# Engineering a nanobody against a Paenibacillus VOC family protein

Target, a VOC family protein from Paenibacillus: MFERIDTVFVRVPDLEAAKTWYMEVLGLALRWDNDHIAVLALGETPLTLMKTEASSFRPAAEAAFNFYVKDAEAAHRYLQAAGVEVSAVEEGEGVQWFLFQDHCGNALEVCSF

Starting nanobody, numbered sequentially along the chain: QVQLVESGGGMVQPGGSLRLSCAASGFTIGDFGNSWVRRAPGKGPEWVSTIMASDGATSYADSVKGRFTISRDNAKNTLYLQMNSLKPEDTALYYCTAFGHDYIGDELEPPNYWGQGTQVTVSS

In silico complex, binder last:
């Protein structure tokens, strides 16, 4: 019945600003978009930006998924260079991880192993 | 060989102005986003300002809004930070950065370019 996660949604108040940020800062390629969503390539499962009315937008307080990177320390330094708010790199059980925020304050997470 | 070189730092009194420059070589600075990041004595890195590659949109930390202006001259391959109304708390080592994604060989890796920094000291 359930076979796979088709996409992950990130809600944003300004779709065009979010497209620019996710494409330039995170390097995700645009697959296609319309007035309501932008579908960005990300490995096997795409990330979908979904427009939310600015008056009802609330940044996600917790990451619902994480990004895998080859080197969490390198990603951390890169995101700082891009002006992104990042938490300290934590390590445990062969995994490194940290939290960061996108341009509108959504919580996101990076891991490496 | 990729390089970012900052200049224009120095000593200035409170209320003064400085203009920092960051010269890029080995790549085209306008193909990337650029930031200024500073490190005060005994503190970690603090983001100051960013200019985006695609549309040139600028953003600033709250502590510098209205006083600092980031700009880029693609013909000179140079990033600038105009700093006005300087305060003692602006004293720091100022770094320029380039961020974004480029393809080098067969691998997709974001460049992680940092300069060596230029010192700004604001004191009477």

All structures and outcomes described here were predicted by computer, and none has been tested experimentally.

## CDR3 and CDR1

In the first trial, our model estimated that Asn112Ala boosted binding over the starting design. Both side chains at this CDR3 position rested against Tyr78, in a target helix. A methyl group may have suited the aromatic ring better than an amide, which is costly to withdraw from water. A salt bridge also appeared between binder Glu107 and target Lys70. This variant became the template, the best design so far and the basis for the next change.

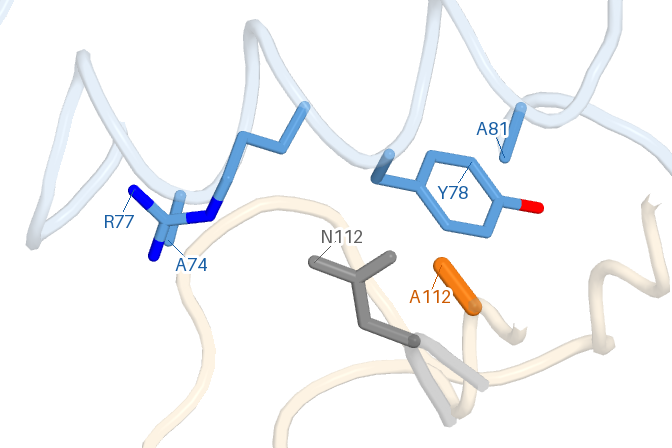
Asn112Ala near target Arg77, Tyr78 and Ala81, with the old side chain in gray, the new in orange and target residues in blue. These views use one predicted model apiece and draw its polar contacts as dashes; the text goes by what most predictions agree on, which may be fewer bonds.

Gly33Tyr, in CDR1, was evaluated for its effect on binding, and the prediction was strongly unfavorable. The glycine had only grazed target Glu24, and with tyrosine the binder could not be placed reliably. The site may have lacked room for a ring, or the loop may have needed glycine's backbone freedom. The template was kept.

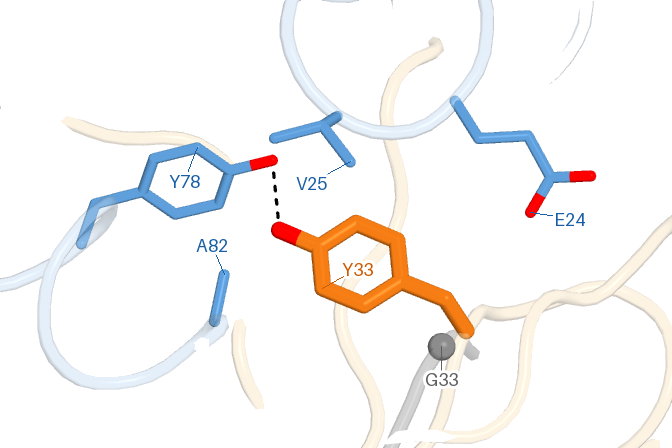
Gly33Tyr with target Glu24, Val25, Tyr78 and Ala82.

The predicted effect of Phe32Asn on binding was strongly negative, and the change was dropped. This CDR1 phenylalanine had no lasting contact with the target, yet the variant's binding position was uncertain. Contacts did not explain the result; the ring may have supported the loop from within the nanobody.

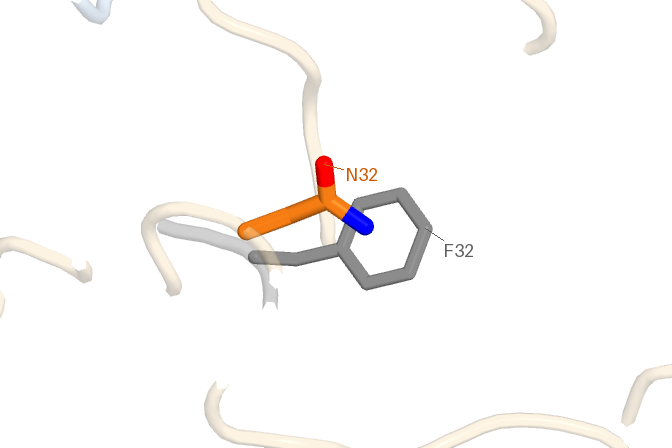
Phe32Asn overlaid on the template's pose, with no target residue near enough to draw.

The Thr97Ser variant was predicted to bind less strongly and was set aside. Both CDR3 residues lay against target Ala81 and hydrogen-bonded to its backbone, so no lost contact accounted for the difference. Threonine's extra methyl group may have filled space or held the hydroxyl in position.

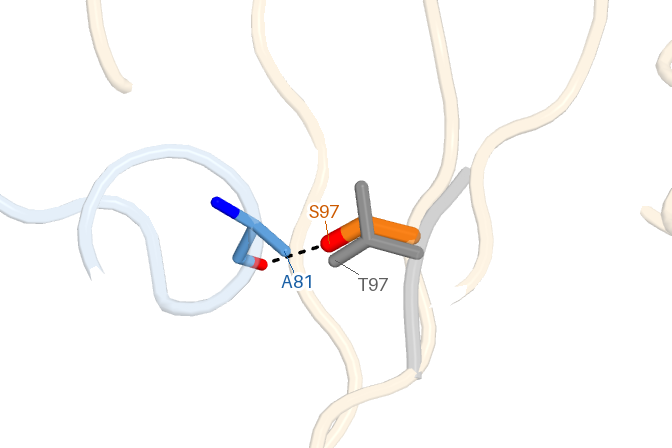
Thr97Ser beside target Ala81.

The binder bearing Gly100Tyr was expected to stick to the target far worse than the template, which was retained. The CDR3 glycine had lightly touched target Glu24 and Tyr78, whereas the variant gave no trustworthy model of the complex. A bulky ring plausibly crowded the loop where it approached these two helical residues.

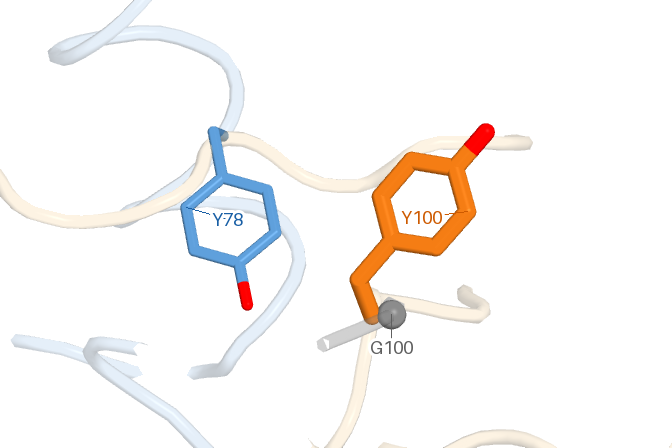
Gly100Tyr overlaid on the template's pose, beside target Tyr78.

The modelled complex with the binder bearing Tyr103Thr was about as tight as before, so the template stood. The CDR3 tyrosine had leaned on Gly27 in a target loop, while threonine made no persistent contact. The salt bridge from binder Glu107 to target Lys70 also disappeared, suggesting that neither interaction contributed much.

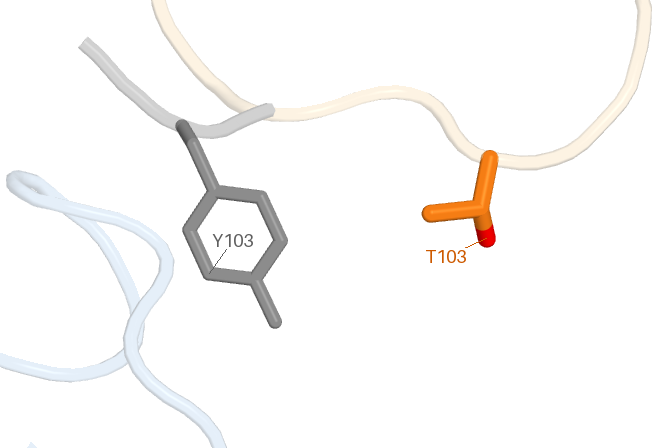
Tyr103Thr, with the template overlaid on the variant's pose and no target residue near enough to draw.

Our model estimated that Gly33Ala greatly diminished binding, and the change was discarded. As with tyrosine at this CDR1 position, a glancing contact with target Glu24 gave way to an uncertain placement of the whole binder. Since even a methyl group was poorly tolerated, the site probably required either a very close fit or a backbone shape accessible mainly to glycine.

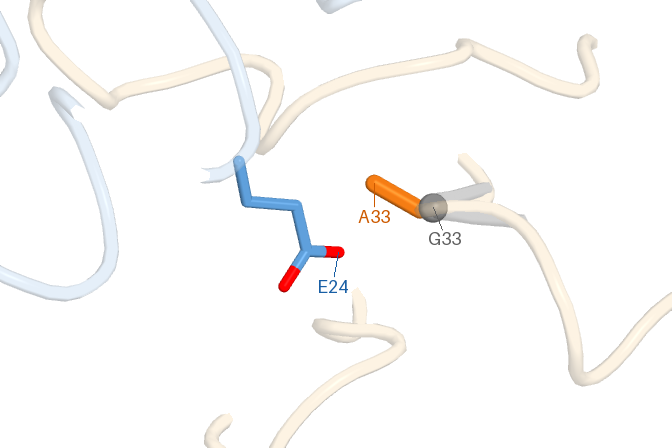
Gly33Ala overlaid on the template's pose, beside target Glu24.

## CDR2 and CDR3

Asp55Asn, in CDR2, was evaluated for its effect on binding, and the prediction was favorable. Both residues only brushed target Thr20, and binder Glu107 lost its salt bridge to target Lys70, so the contacts offered no explanation. Removing a negative charge may have eased repulsion from target Glu24, which this loop held. The variant became the template.

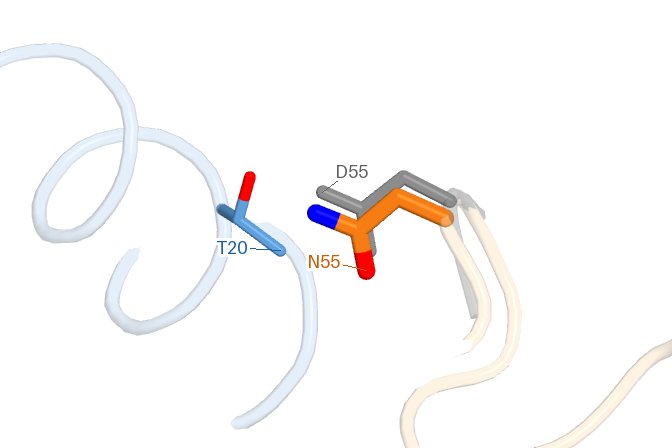
Asp55Asn beside target Thr20.

The computed effect of His101Val + Pro111Ile on binding was positive, and both CDR3 changes entered the template. The histidine had contacted target Leu26 and Gly27 and hydrogen-bonded to target Tyr78 and the backbone of Val25 and Gly27. Valine kept only the contact with Gly27. At binder position 111, proline and isoleucine alike just reached target Tyr78, while the salt bridge to target Lys70 returned. This trial alone could not assign the gain to either change.

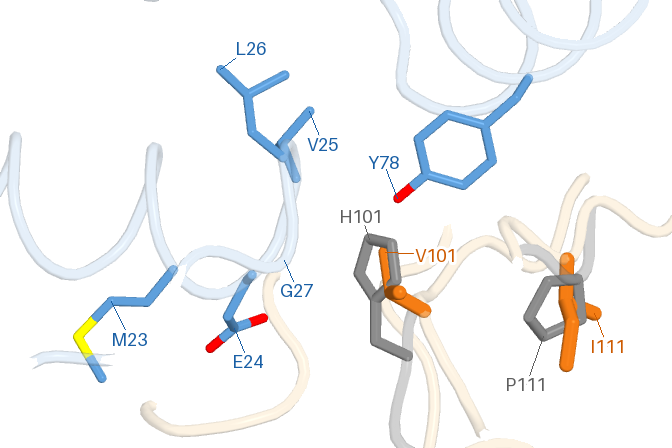
His101Val + Pro111Ile with target Met23 through Gly27 and Tyr78.

The Leu108Lys + Ile111Val variant was predicted to bind about as strongly as the template and was not adopted. Where leucine had skimmed target Gly27, lysine settled against it and hydrogen-bonded to its backbone. Valine, like isoleucine, scarcely met target Tyr78. The new bond may merely have replaced one to water, or the two changes may have offset each other.

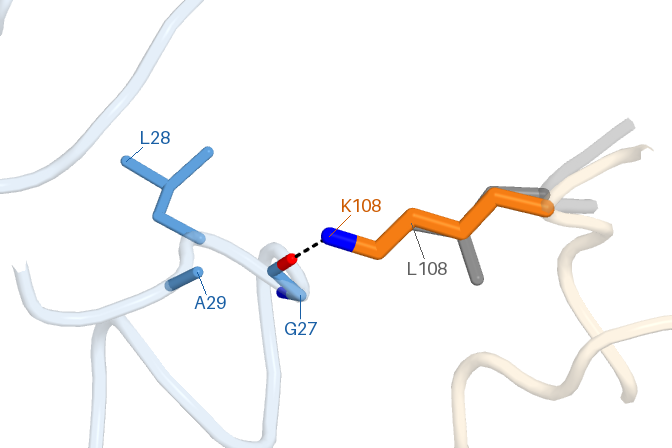
Leu108Lys with target Gly27, Leu28 and Ala29.

The binder bearing Ala53Asn was expected to stick about as well as the template, which stayed in place. Both CDR2 residues hydrogen-bonded to target Glu24 through their own backbone, which probably explained why the side chain mattered little.

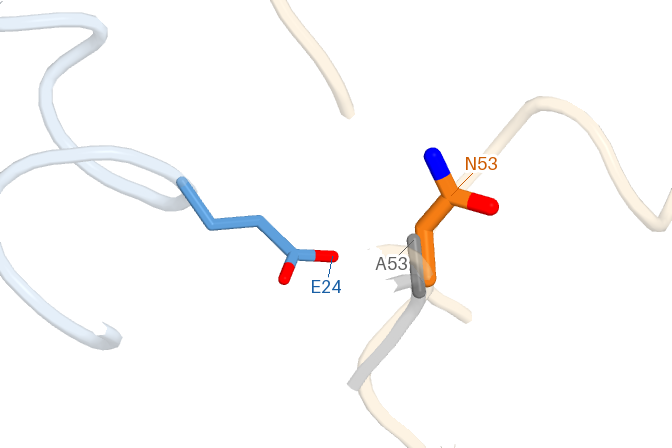
Ala53Asn beside target Glu24.

The complex with the binder bearing Val101His was predicted to be tighter, and this variant became the template. Valine had contacted only target Gly27, whereas the restored histidine lay against target Leu26, Gly27 and Tyr78. Its larger ring apparently spanned the gap between these parts of the target, although its earlier hydrogen bonds were not seen again. The binder now differed from the Asp55Asn template only by Pro111Ile, so the gain from His101Val + Pro111Ile could be traced to isoleucine, for reasons its faint contact did not reveal.

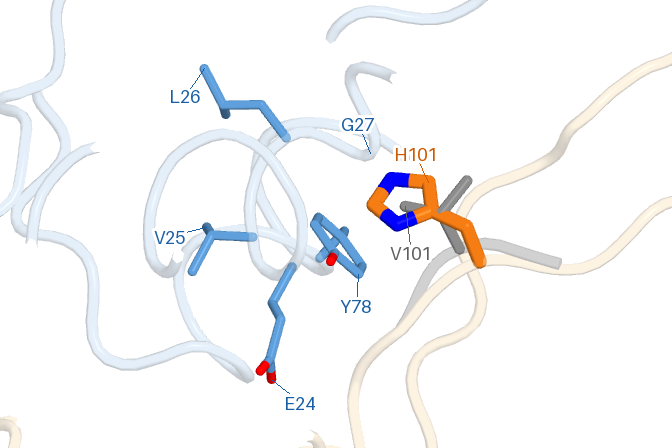
Val101His with target Glu24 through Gly27 and Tyr78.

Our model estimated that Met52Arg, in CDR2, diminished binding, so methionine was kept. It had nestled against target Trp21 and Glu24, while arginine retained only Trp21 and formed no salt bridge with the glutamate. Binder Ala53 also lost its backbone hydrogen bond to target Glu24, and binder His101 its contact with target Tyr78. The longer, charged side chain seemed to disturb a fit that suited flexible, nonpolar methionine.

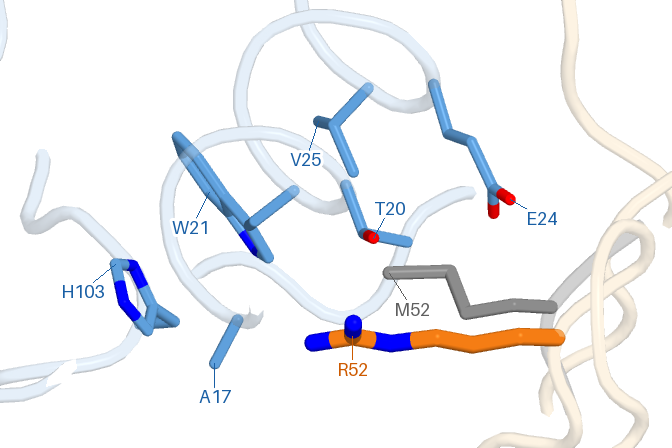
Met52Arg with nearby target residues, including Thr20, Trp21, Glu24 and Val25.

Ala53Ser was evaluated for its effect on binding, and the prediction was neutral. The backbone hydrogen bond to target Glu24 persisted, as it had with asparagine. Binder Asn55 gained a hydrogen bond to target Thr20, and binder Phe99 reached target Val25, but these additions brought no clear benefit. The template was unchanged.

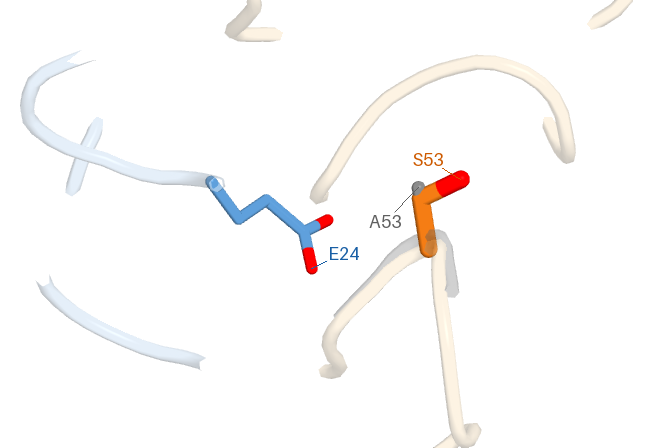
Ala53Ser beside target Glu24.

## CDR3 and the neighboring framework

The predicted effect of Thr97Trp + Phe99Tyr on binding was strongly negative, and neither change was kept. Tryptophan still touched target Ala81 but lacked threonine's hydrogen bond to its backbone. Tyrosine preserved phenylalanine's contacts with target Tyr78 and Ala82 but lost Ala81. Binder Ala112 also parted from target Tyr78, and framework Trp114 from target Gln80 and Ala81. Added bulk may have pushed this face of the nanobody off the helix, though the two changes were not tested separately.

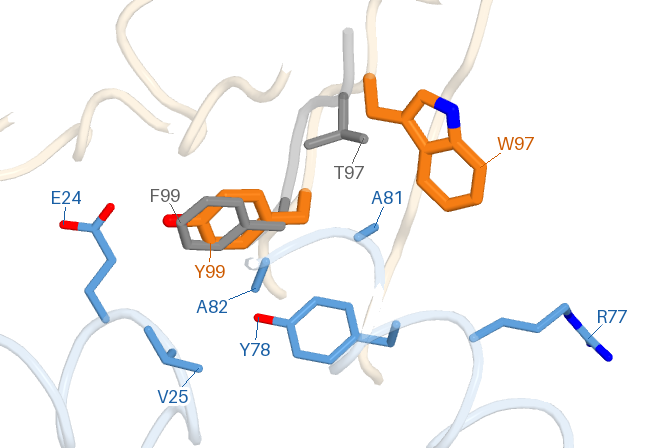
Thr97Trp + Phe99Tyr with nearby target residues, including Tyr78, Ala81 and Ala82.

The Phe99Pro + Glu109Arg variant was predicted to bind far less strongly, and the template was retained. The phenylalanine had covered target Tyr78, Ala81 and Ala82, and the glutamate had made marginal contact with target Lys70. The variant could not be positioned with confidence. Proline could have removed aromatic packing and distorted the backbone, while arginine could have repelled the lysine; their shares remained unknown.

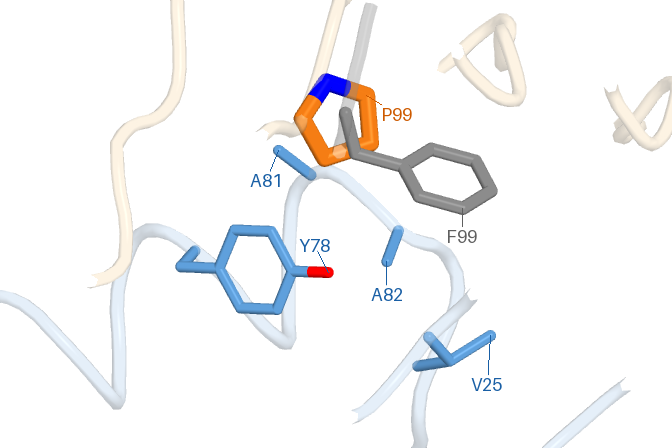
Phe99Pro with target Val25, Tyr78, Ala81 and Ala82.

## The interface as a whole

The best design carried Asp55Asn + Pro111Ile + Asn112Ala. It was predicted to bind far better than the starting nanobody, and its interface was modelled with confidence.

Its sequence was: QVQLVESGGGMVQPGGSLRLSCAASGFTIGDFGNSWVRRAPGKGPEWVSTIMASNGATSYADSVKGRFTISRDNAKNTLYLQMNSLKPEDTALYYCTAFGHDYIGDELEPIAYWGQGTQVTVSS

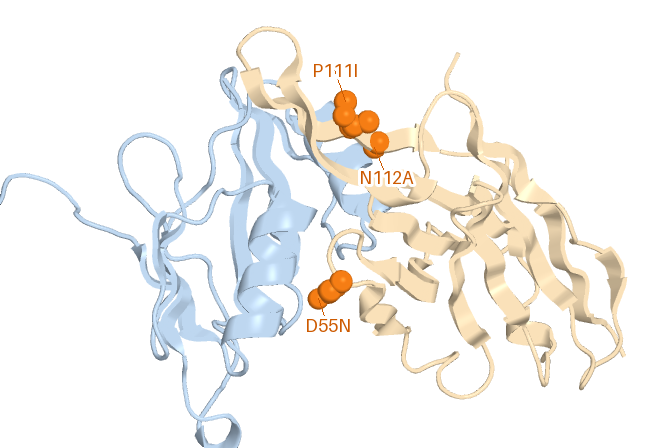
The whole complex, with the target in pale blue, the binder in pale orange and the side chains from Asp55Asn + Pro111Ile + Asn112Ala as orange spheres.

The predictions favored a close, largely nonpolar fit around target Tyr78, Ala81 and Ala82. The binder supplied aromatic Phe99, compact Pro110 and Ala112, and Thr97, which bonded to the target backbone and was preferred over serine. Framework Trp47 and Trp114 flanked this patch but, like Pro110, were never varied. Histidine was preferred over valine at binder position 101, where it linked target Tyr78 with Leu26 and Gly27, and isoleucine over proline at position 111.

At the target helix bearing Trp21 and Glu24, the predictions favored the binder's nonpolar Met52 and uncharged Asn55, with Ser54 and the backbone of residue 53 hydrogen-bonding to the glutamate. Binder positions 53 and 103 tolerated the alternatives tried, and the salt bridge to target Lys70 appeared dispensable. The binder changes to avoid, by these predictions, were a side chain at Gly33, bulk at Gly100, loss of the Phe32 ring, arginine at position 52, and the pairs Thr97Trp + Phe99Tyr and Phe99Pro + Glu109Arg.